Q: The starting design is a nanobody against the bacterial small ribosomal subunit protein uS8.

The target sequence is: MNFMDSISNMIIMLKNASLAGKESISFPSSKIKNAIAECLKKEGYVGQVSKKVKKGFPVLEIELVYTDKTPKITEVERISKQSRRVYFKMKDIHSIRNGSGLLVLSTPKGILSGKEARKEQVGGEALFKLW

The nanobody sequence is: QVQLQESGGGLVQAGGSLRLSCAASGSLFGGSSFGWYRQAPGKEREFVATIDFEGSTDYADSVKGRFTISRDNAKNTVYLQMNSLKPEDTAVYYCAVVQHNPDEPDSLEYYWGQGTQVTVSS

This is the structural model for those sequences.
Amino acid sequence: MNFMDSISNMIIMLKNASLAGKESISFPSSKIKNAIAECLKKEGYVGQVSKKVKKGFPVLEIELVYTDKTPKITEVERISKQSRRVYFKMKDIHSIRNGSGLLVLSTPKGILSGKEARKEQVGGEALFKLW
Amino acid sequence: QVQLQESGGGLVQAGGSLRLSCAASGSLFGGSSFGWYRQAPGKEREFVATIDFEGSTDYADSVKGRFTISRDNAKNTVYLQMNSLKPEDTAVYYCAVVQHNPDEPDSLEYYWGQGTQVTVSS
């Protein structure tokens, strides 16, 4: 029985690896993880995103980002969970921590940051935020 | 830890079908990927099929169109439907899973079953 959904697992591992000062982290590849990683890369929270094969399994490798040795990702918060989904309308999307953080949503136009979702005039399921 | 138990192997005539099952138990995390691999006598273990948590699949060329992998996340079980079997498909079939260890930032965990024998007679 899984105790944690795959999105929660991914963002917690990104936080832990960043705080530990790792150069990169790998995950078993999936469509949702790839889309989240590309969203984070576009917003500058992670670096290079690469698909690789390890021991016959496809994996997603993500480069972590630091500014003056301070990790870009320091905290994560899962918003929507399998037991309780949370949706925002476009008008309800707000800047996180005065613009210093990132809200990530699943929308009809794909996995988007809060800023992108407002630009594309869509709402969606609020997956998580991080800063 | 994850334990994997394969079942459904056996003896079948060429052209026949078998359905393999792999039940997973233990600390299976979200985002895990399952795979089927096979090893014929005197040969190296080879990739057959994989399926990710969202159901996306990949297959070895030698089995495309004949084999179908599927998973039931509620039962933590993965299946391999093998149709149009050939003597060349004779092997021990292994279930495998890979998942991220949430306590080790760079660590992937790989687990293998004990295997189930598939024998295809002409």

How does it sit?

A: Numbering each chain sequentially, binder Tyr37, Thr50, Ala96, Val98 and Tyr110 surround target Phe57. In CDR3, His100 and Leu108 lie against the target strand from Ser26 to Pro28. CDR2 meets target Ser30, and the CDR1 backbone hydrogen-bonds to target Lys33. All structures and binding verdicts here are computed, not measured.

Q: What does changing binder Tyr110 to Gln do?

A: This CDR3 tyrosine rests on target Lys55 and Phe57. Predicted affinity falls. The variant has no reliable pose, but losing an aromatic partner for Phe57 is a plausible cause.

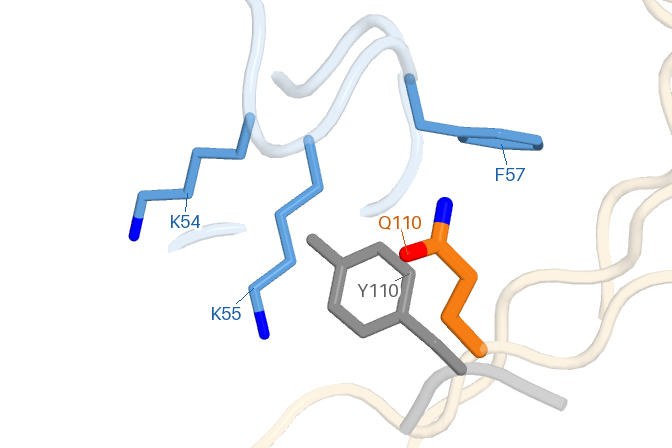
Tyr110 to Gln beside target Lys55 and Phe57, with the old side chain gray, the new one orange and target residues blue. These views use one predicted model apiece and draw its polar contacts as dashes; only those that persist from model to model count as bonds in the text.

Q: And binder Leu28 to Asp, in CDR1?

A: The leucine only grazes target Met1 and Asn2. The variant is a poorer predicted binder than the starting design. Its placement is uncertain, and such faint contacts do not explain the loss.

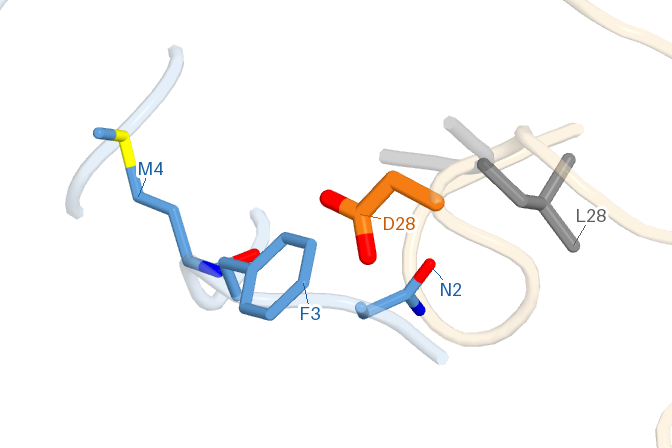
Leu28 to Asp, overlaid on the earlier pose near target Asn2, Phe3 and Met4.

Q: What about binder Leu108 to Pro?

A: This leucine covers target Ser26, Phe27, Pro28 and Val59. The replacement is predicted to be damaging. No clear pose emerges; proline may cover less of the patch and constrain CDR3.

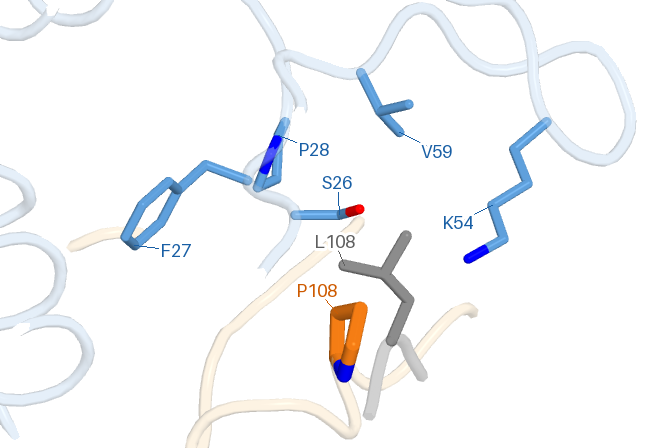
Leu108 to Pro beside target Ser26, Phe27, Pro28 and Val59.

Q: How does binder Tyr110 to His fare?

A: It alters the ring lying on target Lys55 and Phe57, and scores below the starting design. The pose is unresolved, but a smaller, more polar ring seems an inadequate substitute.

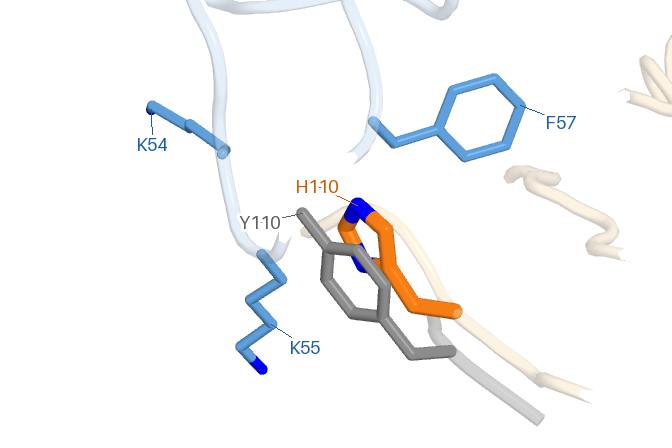
Tyr110 to His beside target Lys54, Lys55 and Phe57.

Q: What happens with binder Phe53 to Glu and Ser56 to Asp, in CDR2?

A: Phe53 has no consistent contact, and Ser56 brushes target Lys31. Predicted affinity rises sharply, making this the current lead. Glu53 forms a salt bridge with target Lys33 and hydrogen-bonds to target Ser6 and Ser30, while Asp56 pairs with target Lys31. Binder Glu54 and Tyr37 gain hydrogen bonds to the backbones of target Lys31 and Lys55, respectively. Matching acids to lysines probably helps, though neither replacement can be credited alone.

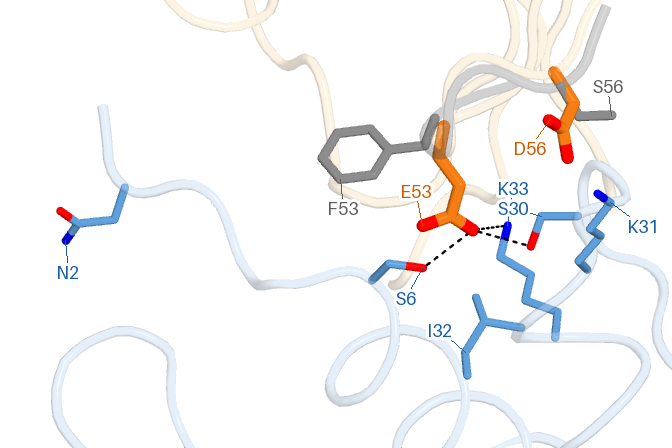
Phe53 to Glu and Ser56 to Asp among target Ser6, Ser30, Lys31 and Lys33.

Q: With those in place, what does binder Gln99 to Tyr do?

A: This CDR3 glutamine hardly reaches target Pro28. The variant scores below the current lead. Tyrosine's contact is just as marginal, so the contacts offer no explanation.

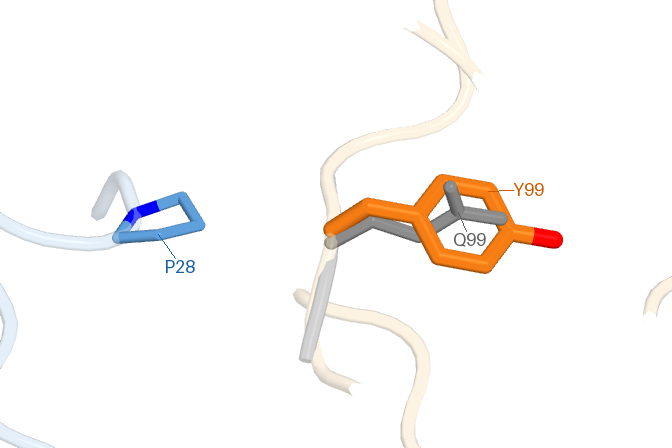
Gln99 to Tyr near target Pro28.

Q: What about binder Glu53 to Thr, Asn101 to Val and Pro102 to Leu?

A: Glu53 engages target Ser6, Ser30 and Lys33. Both CDR3 residues skim target Met13, and Pro102 also skims target Asn9 and Asn16. This is a far poorer predicted binder, with no dependable pose. Removing the salt bridge may matter, but that change is not isolated.

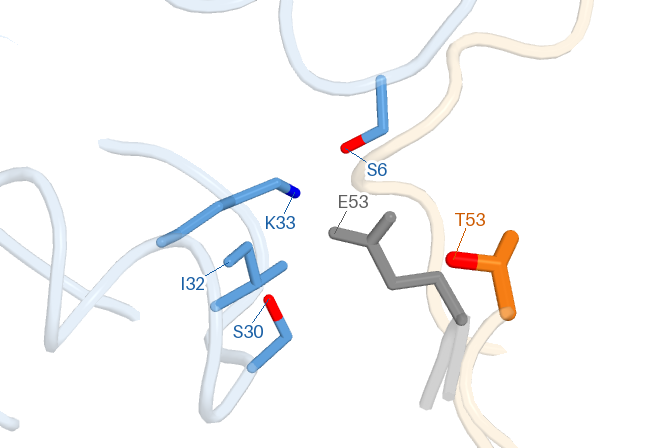
Glu53 to Thr, overlaid on the earlier pose near target Ser6, Ser30 and Lys33.

Q: And binder Ser27 to Ile, Leu28 to Met and Leu108 to Phe?

A: Ser27 grazes target Met1, Leu28 grazes target Met1 and Phe3, and Leu108 covers the patch around target Phe27. Predicted affinity falls steeply. The variant cannot be placed with confidence, leaving each replacement's share unclear.

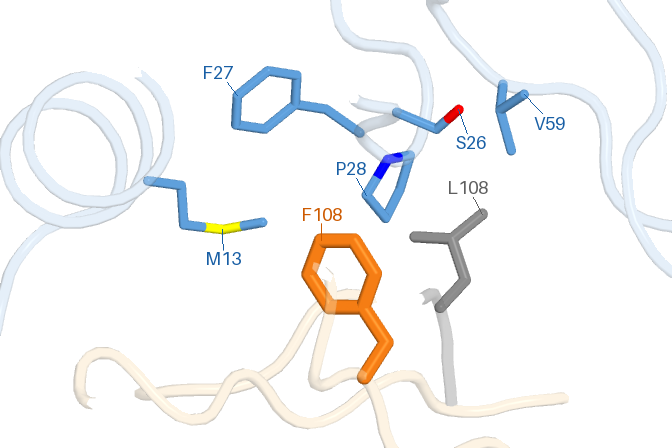
Leu108 to Phe beside target Met13, Phe27, Pro28 and Val59.

Q: How does binder Gly30 to Leu fare?

A: In the current lead, this CDR1 glycine's backbone hydrogen-bonds to target Asn9 and the backbone of target Met4. The replacement is predicted to be damaging. Leucine trades those bonds for contact with target Asp5 and Ser6, and binder His100 loses its bond to target Ser26. A side chain here may prevent the backbone's close approach.

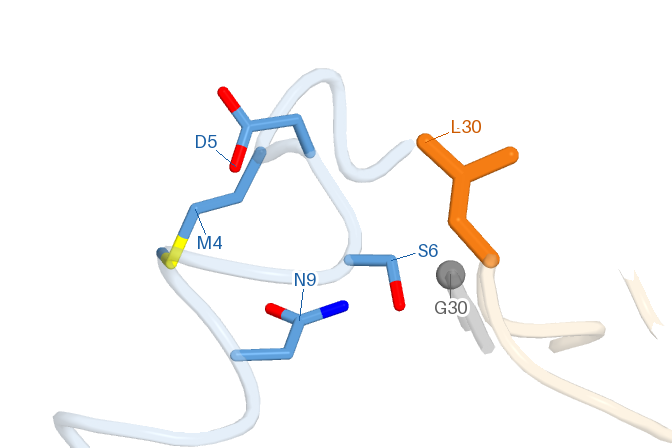
Gly30 to Leu among target Met4, Asp5, Ser6 and Asn9.

Q: What comes of binder Thr50 to Ser with Tyr110 to Ile?

A: Both original residues lean on target Phe57, and Tyr110 also on target Lys55. The variant scores far below the current lead. Ile110 keeps both partners and binder Pro102 settles against target Met13, but Ser50 has no lasting contact. Together, the smaller side chains probably enclose Phe57 less fully.

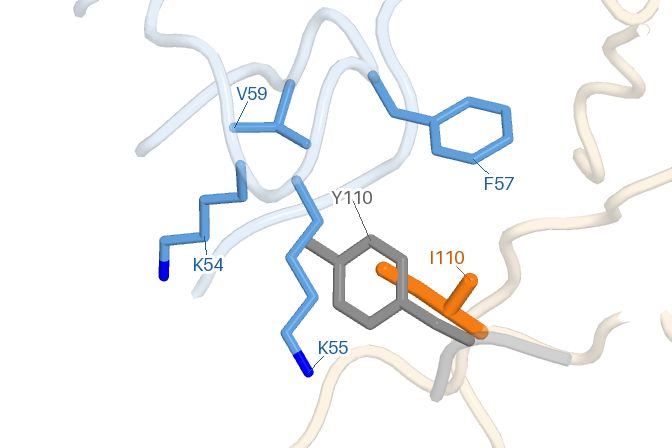
Tyr110 to Ile beside target Lys55, Phe57 and Val59.

Q: And binder Gly31 to Met?

A: This glycine's backbone hydrogen-bonds to target Lys33. Predicted affinity drops sharply. The pose shifts, methionine meets target Met4, and the Lys33 bond disappears, along with binder Gly30's bonds to target Met4 and Asn9. Despite some new packing elsewhere, the added bulk seems to displace CDR1.

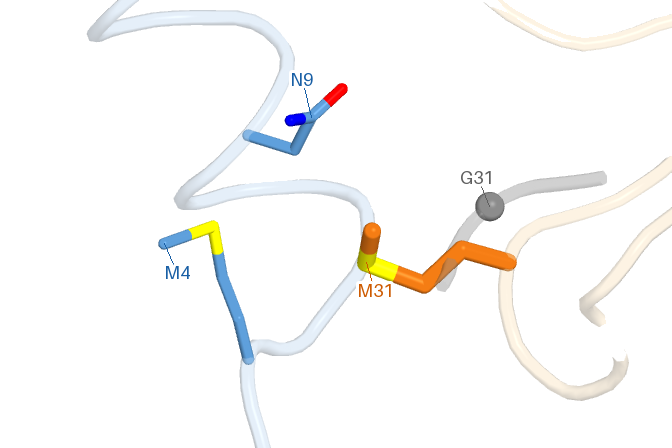
Gly31 to Met near target Met4 and Asn9, with the earlier binder overlaid on the new pose.

Q: What about binder Asp52 to His, Asp56 to Tyr and Val98 to Ile?

A: Asp52 touches target Ser30, Asp56 pairs with target Lys31, and Val98 contacts target Pro28 and Phe57. The combination is predicted to be very damaging. No trustworthy pose results; lost negative charge near the target lysines and extra bulk could both contribute.

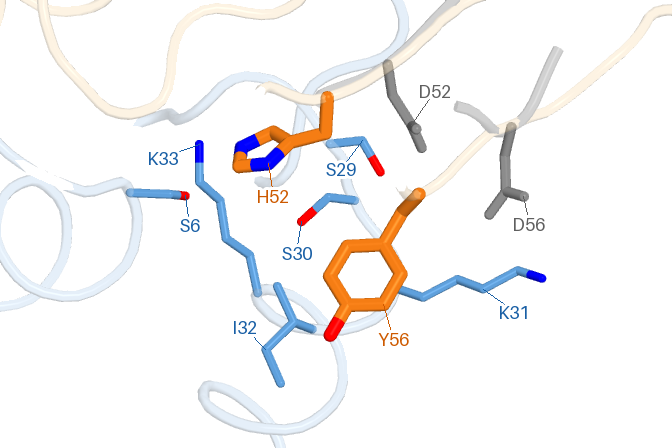
Asp52 to His and Asp56 to Tyr near target Ser30, Lys31 and Lys33.

Q: What happens with binder Val98 to Ala, His100 to Asn and Asp106 to Ser?

A: Val98 sits on target Pro28 and Phe57. His100 contacts target Met13, Ile25 and Phe27 and hydrogen-bonds to the target Ser26 backbone, while Asp106 forms a salt bridge with target Lys22. The variant is a better predicted binder and becomes the current lead.

Ala98 still touches Phe57. Asn100 keeps the histidine's partners except Ile25 and adds a bond from its backbone to target Asn9. Ser106 gives up the salt bridge but rests on Lys22 and Ile25. Smaller residues may let CDR3 seat more closely, though their effects cannot be separated.

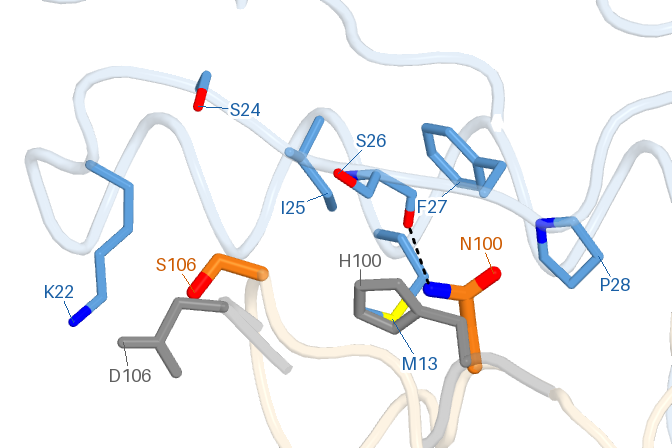
His100 to Asn and Asp106 to Ser among target Met13, Lys22, Ile25, Ser26 and Phe27.

Q: From there, what does binder Asp52 to Asn do?

A: The aspartate now only brushes target Ser29 and Ser30. The replacement is predicted to be advantageous and joins the current lead. Asn52 hydrogen-bonds to the target Ser29 backbone, although binder Ser106 loses its packing. Unlike a charged aspartate, the amide can donate a hydrogen bond to a backbone carbonyl, which likely explains the gain.

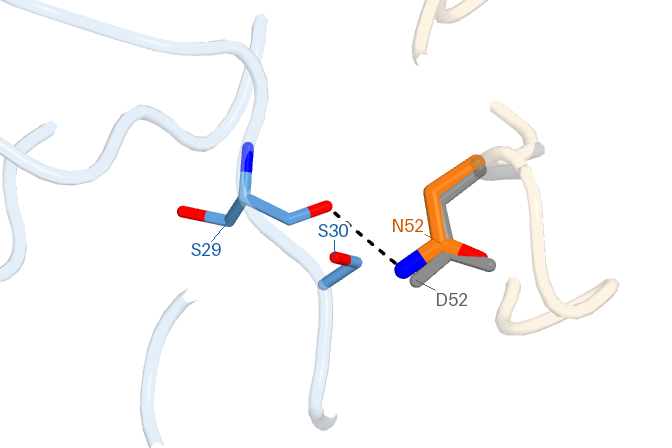
Asp52 to Asn beside target Ser29 and Ser30.

Q: How does binder Leu108 to Phe fare on its own?

A: Leucine still covers target Ser26, Phe27, Pro28 and Val59. The variant scores far below the current lead. Phenylalanine touches the same residues, but binder Asn100 loses its bond to target Asn9. The larger ring may nudge CDR3 out of position.

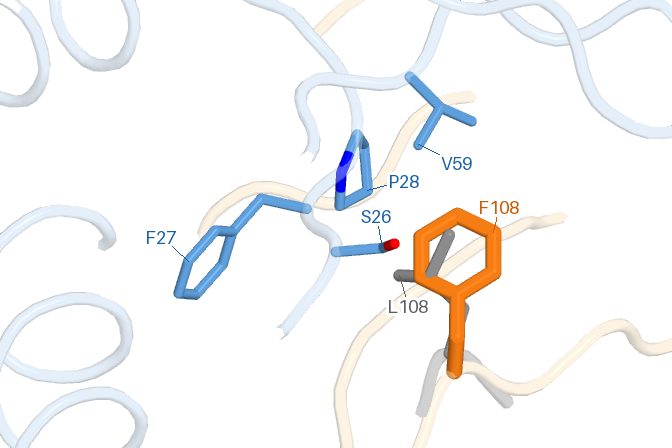
Leu108 to Phe against target Ser26, Phe27, Pro28 and Val59.

Q: And binder Leu28 to Val, Pro102 to Ile and Leu108 to Phe together?

A: Leu28 now shares a backbone hydrogen bond with target Phe3. Pro102 touches target Met4 and bonds through its backbone to target Asn16, while Leu108 covers its usual patch. Predicted affinity falls. Phe108 keeps that patch and Ile102 spreads over target Met4, Asn9, Ile12 and Met13, but the Phe3 and Asn16 bonds vanish, as do those from binder Gly30 and Asn100 to Asn9. The added packing apparently cannot make up for them.

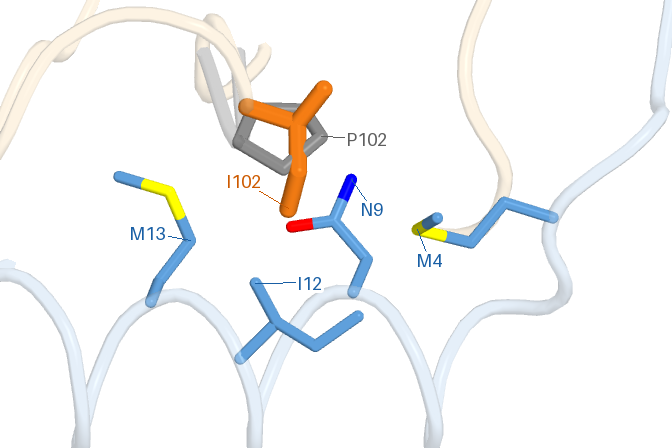
Pro102 to Ile among target Met4, Asn9, Ile12 and Met13.

Q: What does binder Gly31 to Met do in this lead?

A: The glycine backbone still bonds to target Lys33. The result is a much poorer predicted binder. Methionine lies against target Asn9 instead, binder Gly30 loses both backbone bonds, and binder Glu53 loses its bond to target Ser30. Again, there seems to be little room here.

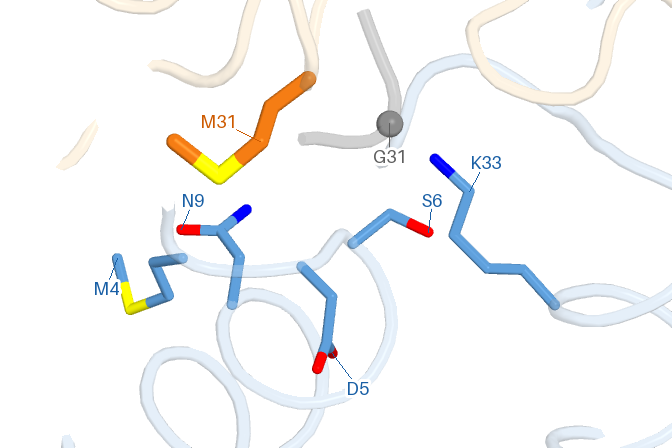
Gly31 to Met among target Met4, Ser6, Asn9 and Lys33.

Q: What about binder Gly26 to Arg, Gly35 to Gln and Asn52 to Asp?

A: The glycines graze target Phe3 and Phe57, respectively, and Asn52 bonds to target Ser29. Predicted affinity falls a long way. In a shifted pose, Arg26 remains peripheral, Gln35 presses on Phe57, and Asp52 bonds to the target Lys31 backbone. Other contacts form, but binder Gly30 and Gly31 lose their backbone bonds. Crowding at Phe57 and loss of the amide at position 52 are both possible causes.

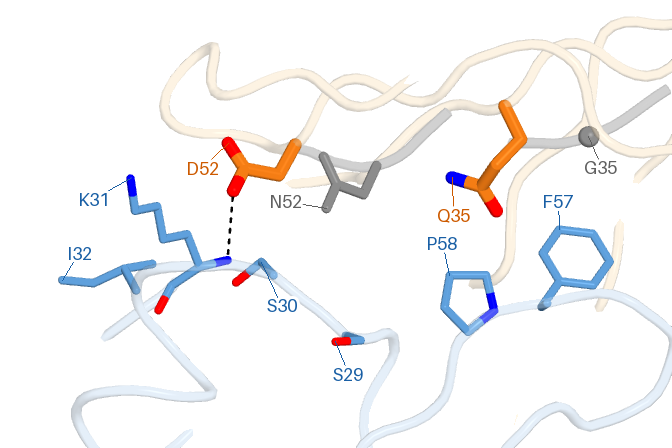
Asn52 to Asp and Gly35 to Gln near target Ser29, Ser30, Lys31 and Phe57.

Q: Which design comes out best overall?

A: The one carrying Asp52 to Asn, Phe53 to Glu, Ser56 to Asp, Val98 to Ala, His100 to Asn and Asp106 to Ser. It is a far better predicted binder than the start, with a confidently modelled interface.

Its sequence is: QVQLQESGGGLVQAGGSLRLSCAASGSLFGGSSFGWYRQAPGKEREFVATINEEGDTDYADSVKGRFTISRDNAKNTVYLQMNSLKPEDTAVYYCAVAQNNPDEPSSLEYYWGQGTQVTVSS

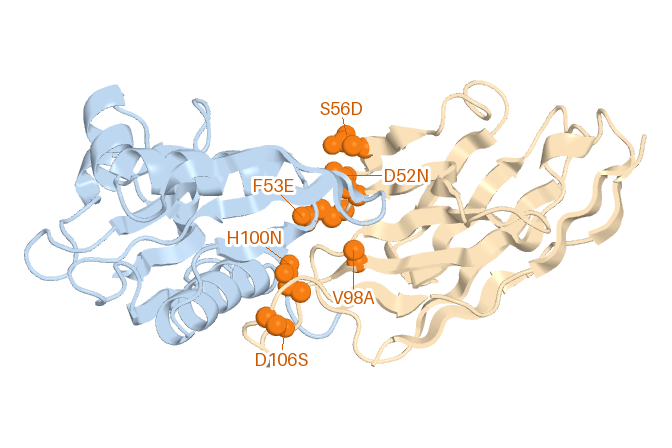
The final complex, with the target pale blue, the binder pale orange and the replaced side chains as orange spheres.

Q: What does this target want from a binder?

A: The predictions favor acids at binder positions 53 and 56, facing target Lys33 and Lys31, and a neutral amide at 52 for the target Ser29 backbone. They favor keeping binder Tyr37, Thr50 and Tyr110 around target Phe57, and leucine at 108 over target Phe27 and Pro28. In CDR3, the compact Ala98, Asn100 and Ser106 are favored as a set.

Binder Gly30 and Gly31 appear to let CDR1 bond through its backbone to target Met4, Asn9 and Lys33. The predictions argue against bulky residues at those glycines, proline or phenylalanine at 108, smaller substitutes for Tyr110, and extra packing that costs backbone hydrogen bonds.